# Antibody substitutions against an MmcQ/YjbR family protein

The target is the MmcQ/YjbR family DNA-binding protein from Enterococcus diestrammenae.

Target sequence: MLQRAVVSEYISTNFGTSEDFLFEKHPSFGVFRHPISGKWFGVLMEIPRRKLYVSEADDEDIVILNVKINPELGEILRNKPGIYAAYHMNKQHWVSLDLSQLSELSEVVQLVEDSFKLTR

Starting antibody Fv, numbered sequentially along each chain: VH: EVQLVESGGGVVQPGGSLRLSCAASGFTLSSYLMHWVRQAPGKGLEWVSVIAATVGPKYYADSVKGRFSISRDDSKNSLYLQMNSLRTEDTALYYCAKGGYHVIKERGTVQHFMDVWGQGTTVTVSS VL: QSVLTQPPSASGTPGQRVTISCSGSSSNIGGRYVNWYQQLPGTAPKLLIYSNNQRPSGVPDRFSGSKSGTSASLAISGLQSEDEADYYCAAYGGVLKYVFGGGTKLTVL

Every structure and binding outcome described here comes from computation, not experiment.

## CDR-L1 and CDR-H2

The first candidate, heavy Ser30Asn/light Gly31Arg, is predicted to improve binding. Heavy position 30 has no lasting contact with the target in either form. Light Gly31 only grazes target Phe21, whereas arginine reaches target Asp20 and forms a salt bridge. That charge pairing plausibly explains the gain, although neither substitution is tested alone and light Tyr92 loses contacts along target Gly16 to Ser18. This candidate becomes the incumbent, the design on which further substitutions are made and against which they are judged.

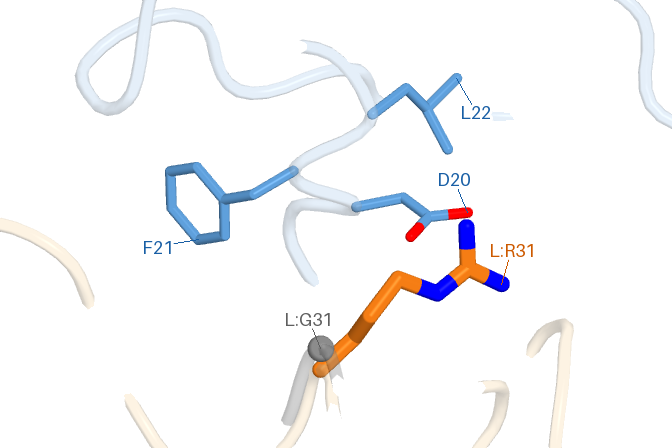
Light Gly31Arg near target Asp20 and Phe21, with the old side chain gray, the new one orange and target residues blue. The close-ups each come from a single predicted structure, whose polar contacts are dashed; the text goes by what most predictions agree on, which may be fewer bonds.

Heavy Ala53His/light Tyr92Leu is predicted to impair binding severely. In the incumbent, heavy Ala53 lies against target Thr13 and Asn14, its backbone hydrogen-bonded to that of Thr13, while light Tyr92 only brushes target Ser18. The candidate cannot be placed reliably on the target, so its contacts are unknown. A histidine ring may be hard to fit where two backbones come so close.

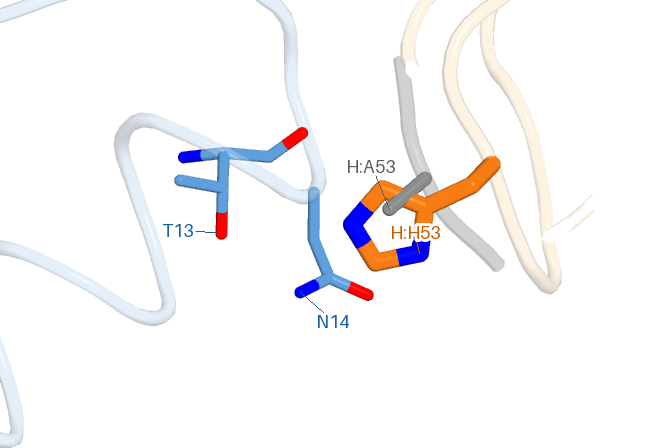
Heavy Ala53His beside target Thr13 and Asn14.

With heavy Thr54Ala/Tyr59Phe, binding is predicted to be greatly impaired. Each substitution removes a hydroxyl group. Heavy position 54 loses its hydrogen bond to target Asn14, and heavy position 59 loses its bond to the backbone of target Phe15. Phenylalanine still rests against target Gly16 and Pro35, which suggests that ring packing is not enough here, though the cost cannot be divided between the substitutions.

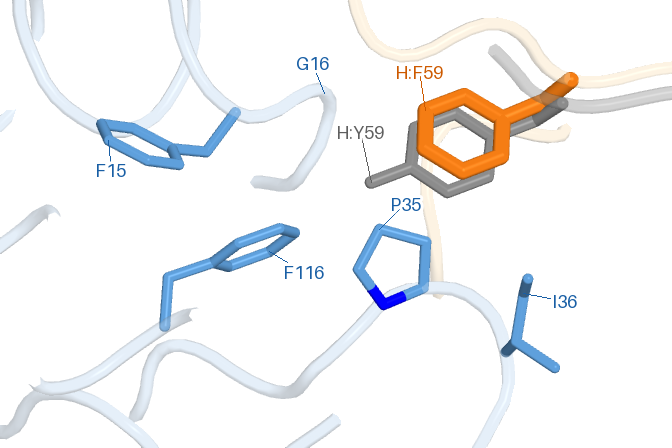
Heavy Tyr59Phe among target Phe15, Gly16 and Pro35.

Heavy Tyr101Thr/light Arg32Asn is predicted to improve binding, and both substitutions join the incumbent. Heavy Thr101 keeps the tyrosine's contact with target Glu9 and adds a hydrogen bond to it. Light Asn32 gives up the arginine's hydrogen bond to target Ser18 and its salt bridge with target Asp20. That loss may be affordable because light Arg31 already pairs with the same aspartate. Heavy Val110 also gains contact with target Ala5, so the benefit has several possible sources.

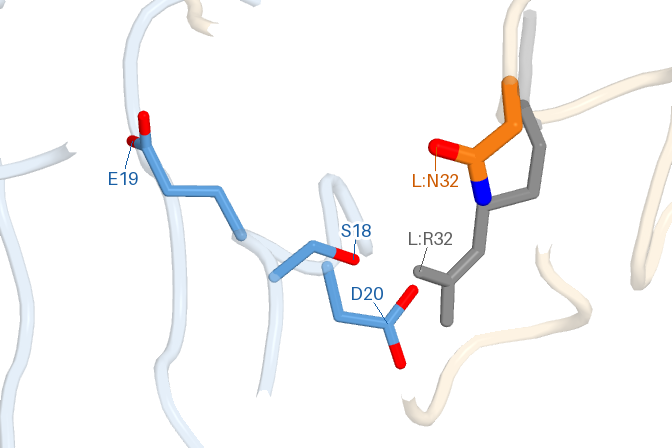
Light Arg32Asn next to target Ser18, Glu19 and Asp20.

## Around target Thr13 to Ser18

The pair heavy Ser31Asn/light Leu96Tyr is predicted to impair binding. Heavy position 31 skims target Thr13 either way. Light Leu96 lies along target Gly16, Thr17 and Ser18, but the bulkier tyrosine meets target Pro35 instead. Its neighbour, light Val95, loses that proline while gaining a backbone hydrogen bond to target Ser18. The leucine probably fits this target loop better, and it stays.

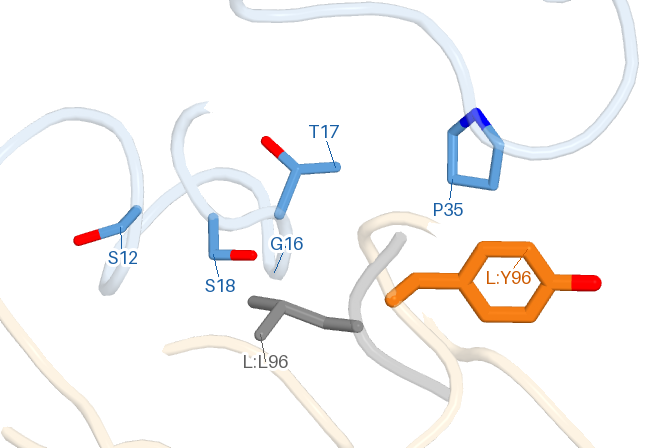
Light Leu96Tyr with target Gly16 to Ser18 and Pro35.

On its own, heavy Gly56Pro is predicted to impair binding sharply. The glycine makes only glancing contact with target Asn14 and the proline has no stable contact, so the contacts do not explain a loss this large. Glycine allows backbone angles that proline cannot adopt, and CDR-H2 may need that freedom to position the neighbouring residues.

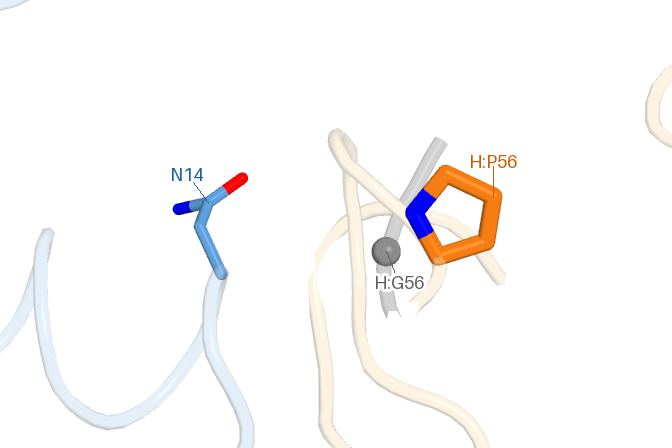
Heavy Gly56Pro near target Asn14.

A large impairment is predicted for heavy Leu33Arg/light Leu96Gln. Heavy Arg33 retains the leucine's contact with target Thr13 and adds hydrogen bonds to the backbone of target Ser12 and Thr17. Light Gln96 stays against target Thr17 and Ser18, bonding to the latter's backbone. However, the salt bridge from light Arg31 to target Asp20 disappears. New hydrogen bonds need not be a net gain: polar groups must shed water to enter an interface, and that cost, together with the lost bridge, may outweigh them.

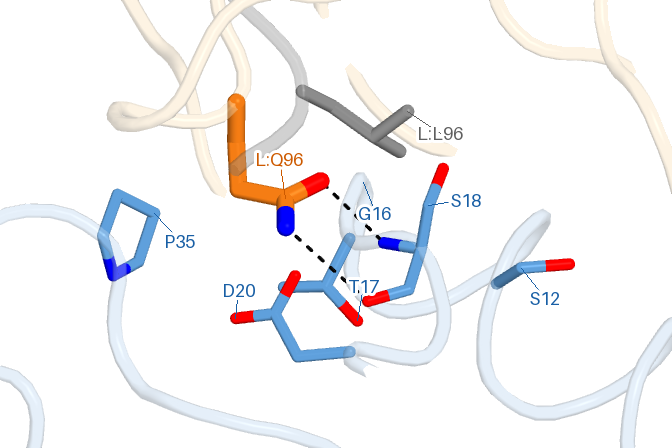
Light Leu96Gln among target Thr17, Ser18, Asp20 and Pro35.

Heavy Leu33Lys/Ala53Met is predicted to impair binding greatly. Both original residues sit against target Thr13, and no dependable arrangement of the complex emerges once they are replaced. Charge at heavy position 33, bulk at heavy position 53, or both could be responsible.

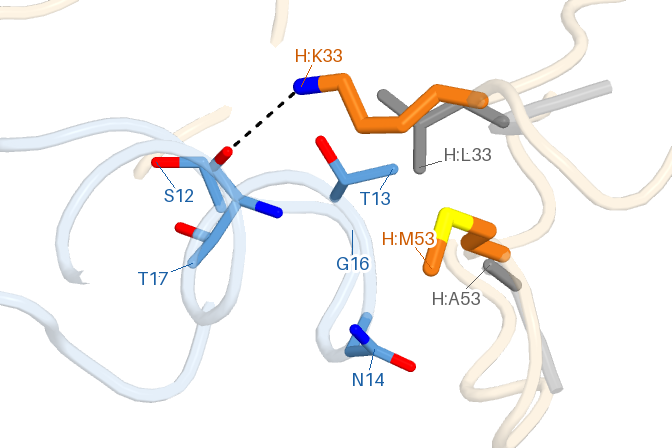
Heavy Leu33Lys/Ala53Met around target Ser12, Thr13 and Asn14.

For heavy Ala53Leu/Tyr59Asp, the prediction is severely impaired binding. The modelled placement is again too uncertain to reveal new contacts. Leucine may crowd the alanine's site at target Thr13 and Asn14, while aspartate lacks the ring and reach that let heavy Tyr59 cover target Pro35 and bond to the backbone of target Phe15. The incumbent stands.

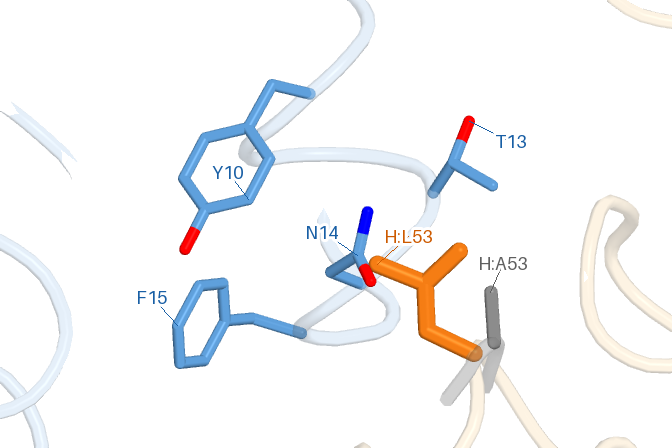
Heavy Ala53Leu, laid onto the earlier design's pose, beside target Thr13, Asn14 and Phe15.

## CDR-H3, CDR-L3 and the surface near target Pro35

Heavy Thr109Ile is predicted to improve binding and is carried forward. Both side chains touch target Phe21, but isoleucine offers a larger, wholly nonpolar surface that probably suits the aromatic ring better. Heavy Arg107 also gains contact with target Pro27. Because the substitution is made alone, the improvement can be credited to it.

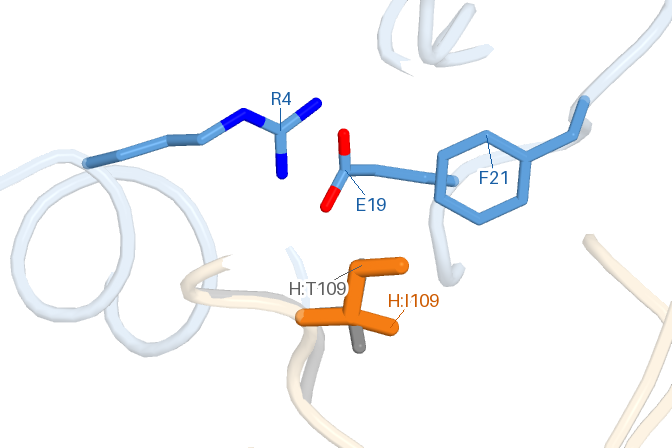
Heavy Thr109Ile with target Arg4, Glu19 and Phe21.

Heavy Ala53Asn/light Val95Ser is predicted to impair binding by a wide margin. Heavy Asn53 preserves the alanine's contacts and even adds a hydrogen bond to target Asn14. Light Ser95 keeps the valine's contact with target Pro35 but loses target Arg33, and heavy Arg107 leaves target Pro27. These modest shifts do not readily explain the size of the loss, though both sites may prefer nonpolar side chains.

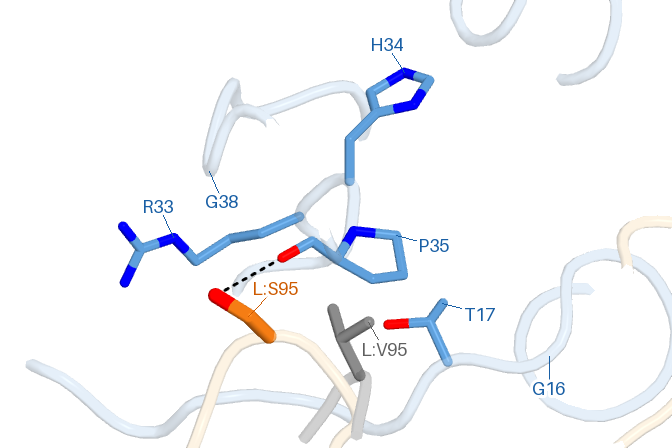
Light Val95Ser near target Arg33, His34 and Pro35.

Made alone, light Val95Glu is predicted to impair binding. Where valine nestles against target Arg33 and Pro35, glutamate scarcely reaches the proline and forms no salt bridge with the arginine. The contact between heavy Arg107 and target Pro27 goes too. Together with the serine candidate, this suggests that the site rewards compact nonpolar packing, despite the positive charge nearby.

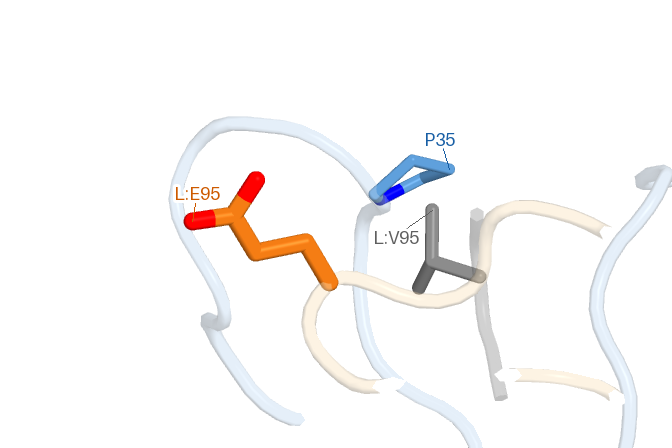
Light Val95Glu beside target Pro35, with the old binder laid onto the new pose.

Impaired binding is the prediction for heavy Tyr59Leu/Val110Ala. Heavy Leu59 still meets target Pro35 but loses target Gly16 and the hydrogen bond to target Phe15. Heavy Val110 spans Ala5, Ser8 and Glu9 on a target helix, whereas alanine retains only the packing with Glu9 and bonds to Ser8 through its backbone. Either smaller side chain could cause the loss, which contacts gained elsewhere do not offset.

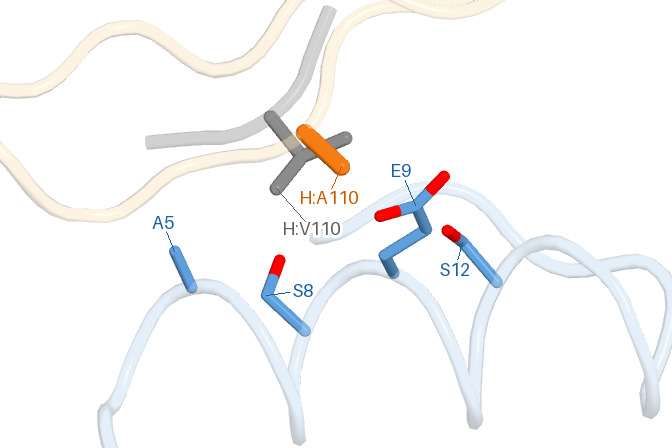
Heavy Val110Ala facing target Ala5, Ser8 and Glu9.

Heavy Thr101Tyr/Glu106Pro leaves predicted binding about the same and is not adopted. The restored tyrosine touches target Glu9 without the threonine's hydrogen bond, and heavy position 106 has no persistent contact in either form. Heavy Arg107 picks up target Ser28, and light Arg31 picks up target Leu22. The bond to Glu9 therefore looks dispensable, although the proline or these new contacts could be masking its loss.

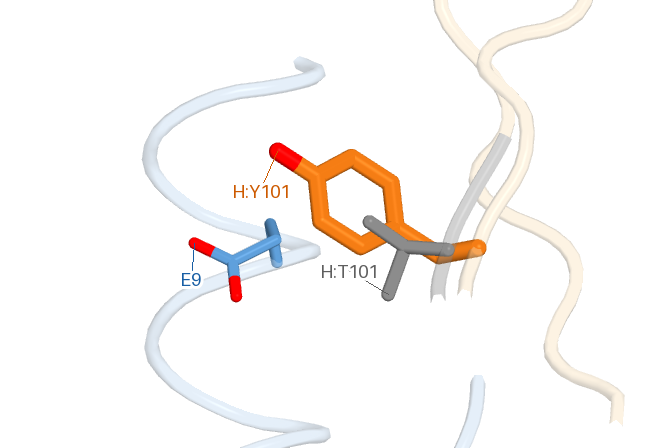
Heavy Thr101Tyr beside target Glu9.

Heavy Ala52Ser/Tyr59Arg is predicted to impair binding severely. Heavy Ser52 keeps the alanine's contact with target Asn14 but loses target Phe15. Heavy Arg59 bonds to the backbone of target Pro35 instead of Phe15 and no longer covers target Gly16. Heavy Ala53 also loses its packing with target Asn14. The pattern suggests that CDR-H2 sits less snugly, and that a hydrogen bond to a different partner does not compensate.

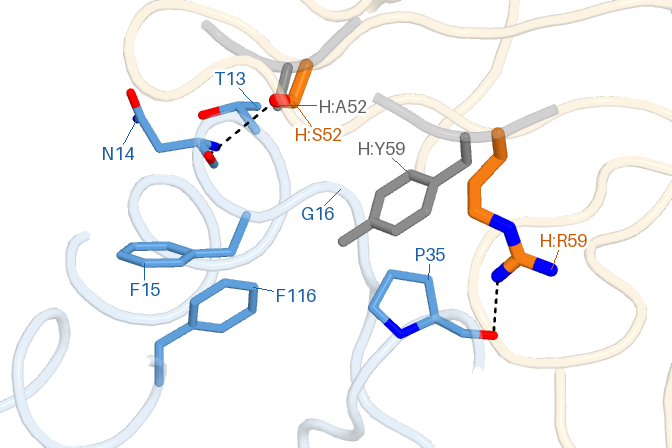
Heavy Ala52Ser/Tyr59Arg around target Asn14, Phe15, Gly16 and Pro35.

Light Tyr92Phe is predicted to leave binding essentially unchanged, so the tyrosine stays. In the incumbent it once more hydrogen-bonds to the backbone of target Gly16 and touches target Ser18, while phenylalanine holds neither contact. The tyrosine's contacts come and go between incumbents, which fits a small contribution.

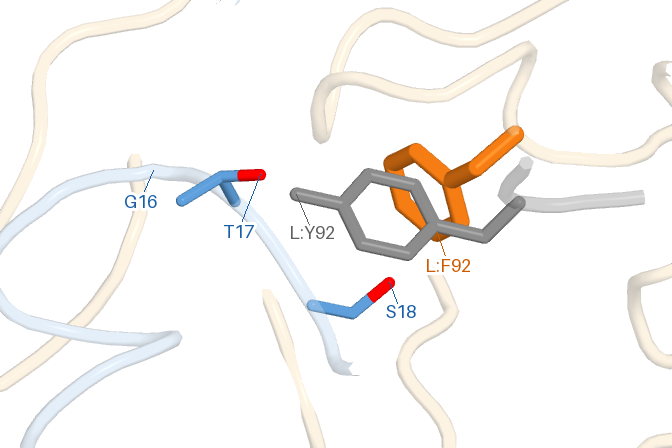
Light Tyr92Phe near target Gly16, Thr17 and Ser18.

## The whole interface

The best design overall carries heavy Ser30Asn/Tyr101Thr/Thr109Ile and light Gly31Arg/Arg32Asn. It is predicted to bind far better than the starting antibody, and its interface is modelled with confidence.

Final sequence: VH: EVQLVESGGGVVQPGGSLRLSCAASGFTLNSYLMHWVRQAPGKGLEWVSVIAATVGPKYYADSVKGRFSISRDDSKNSLYLQMNSLRTEDTALYYCAKGGTHVIKERGIVQHFMDVWGQGTTVTVSS VL: QSVLTQPPSASGTPGQRVTISCSGSSSNIGRNYVNWYQQLPGTAPKLLIYSNNQRPSGVPDRFSGSKSGTSASLAISGLQSEDEADYYCAAYGGVLKYVFGGGTKLTVL

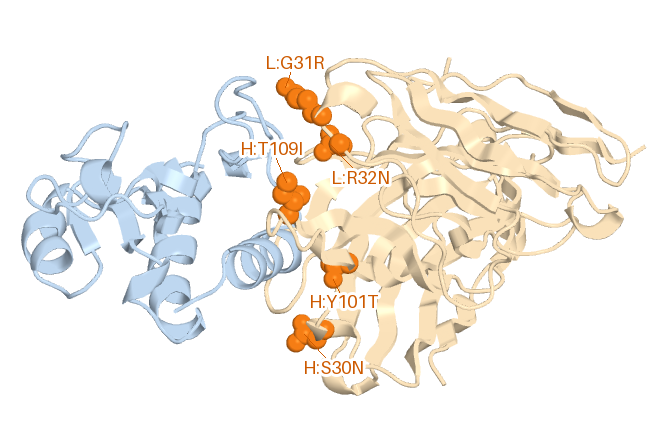
The final complex, with the target pale blue, the binder pale orange and side chains that differ from the start as orange spheres.

Around target Thr13 to Gly16, the predictions favor keeping the original heavy residues: nonpolar Leu33, small Ala52 and Ala53, flexible Gly56, and the hydrogen-bonding hydroxyls of Thr54 and Tyr59. Only Gly56 is tested alone, but every candidate that alters any of these fares worse.

Elsewhere they favor aliphatic side chains: heavy Ile109 on target Phe21, heavy Val110 on the helix bearing target Ala5 to Glu9, light Val95 on target Arg33 and Pro35, and light Leu96 near target Gly16 to Ser18. A positive partner for target Asp20 also appears useful, and light Arg31 supplies it. Heavy position 101 seems to accept threonine or tyrosine, and light position 92 tyrosine or phenylalanine.

The predictions argue against enlarging heavy Ala53, placing proline at heavy position 56, replacing heavy Tyr59, or trading a close nonpolar fit for a polar or charged side chain, even one that makes a new hydrogen bond.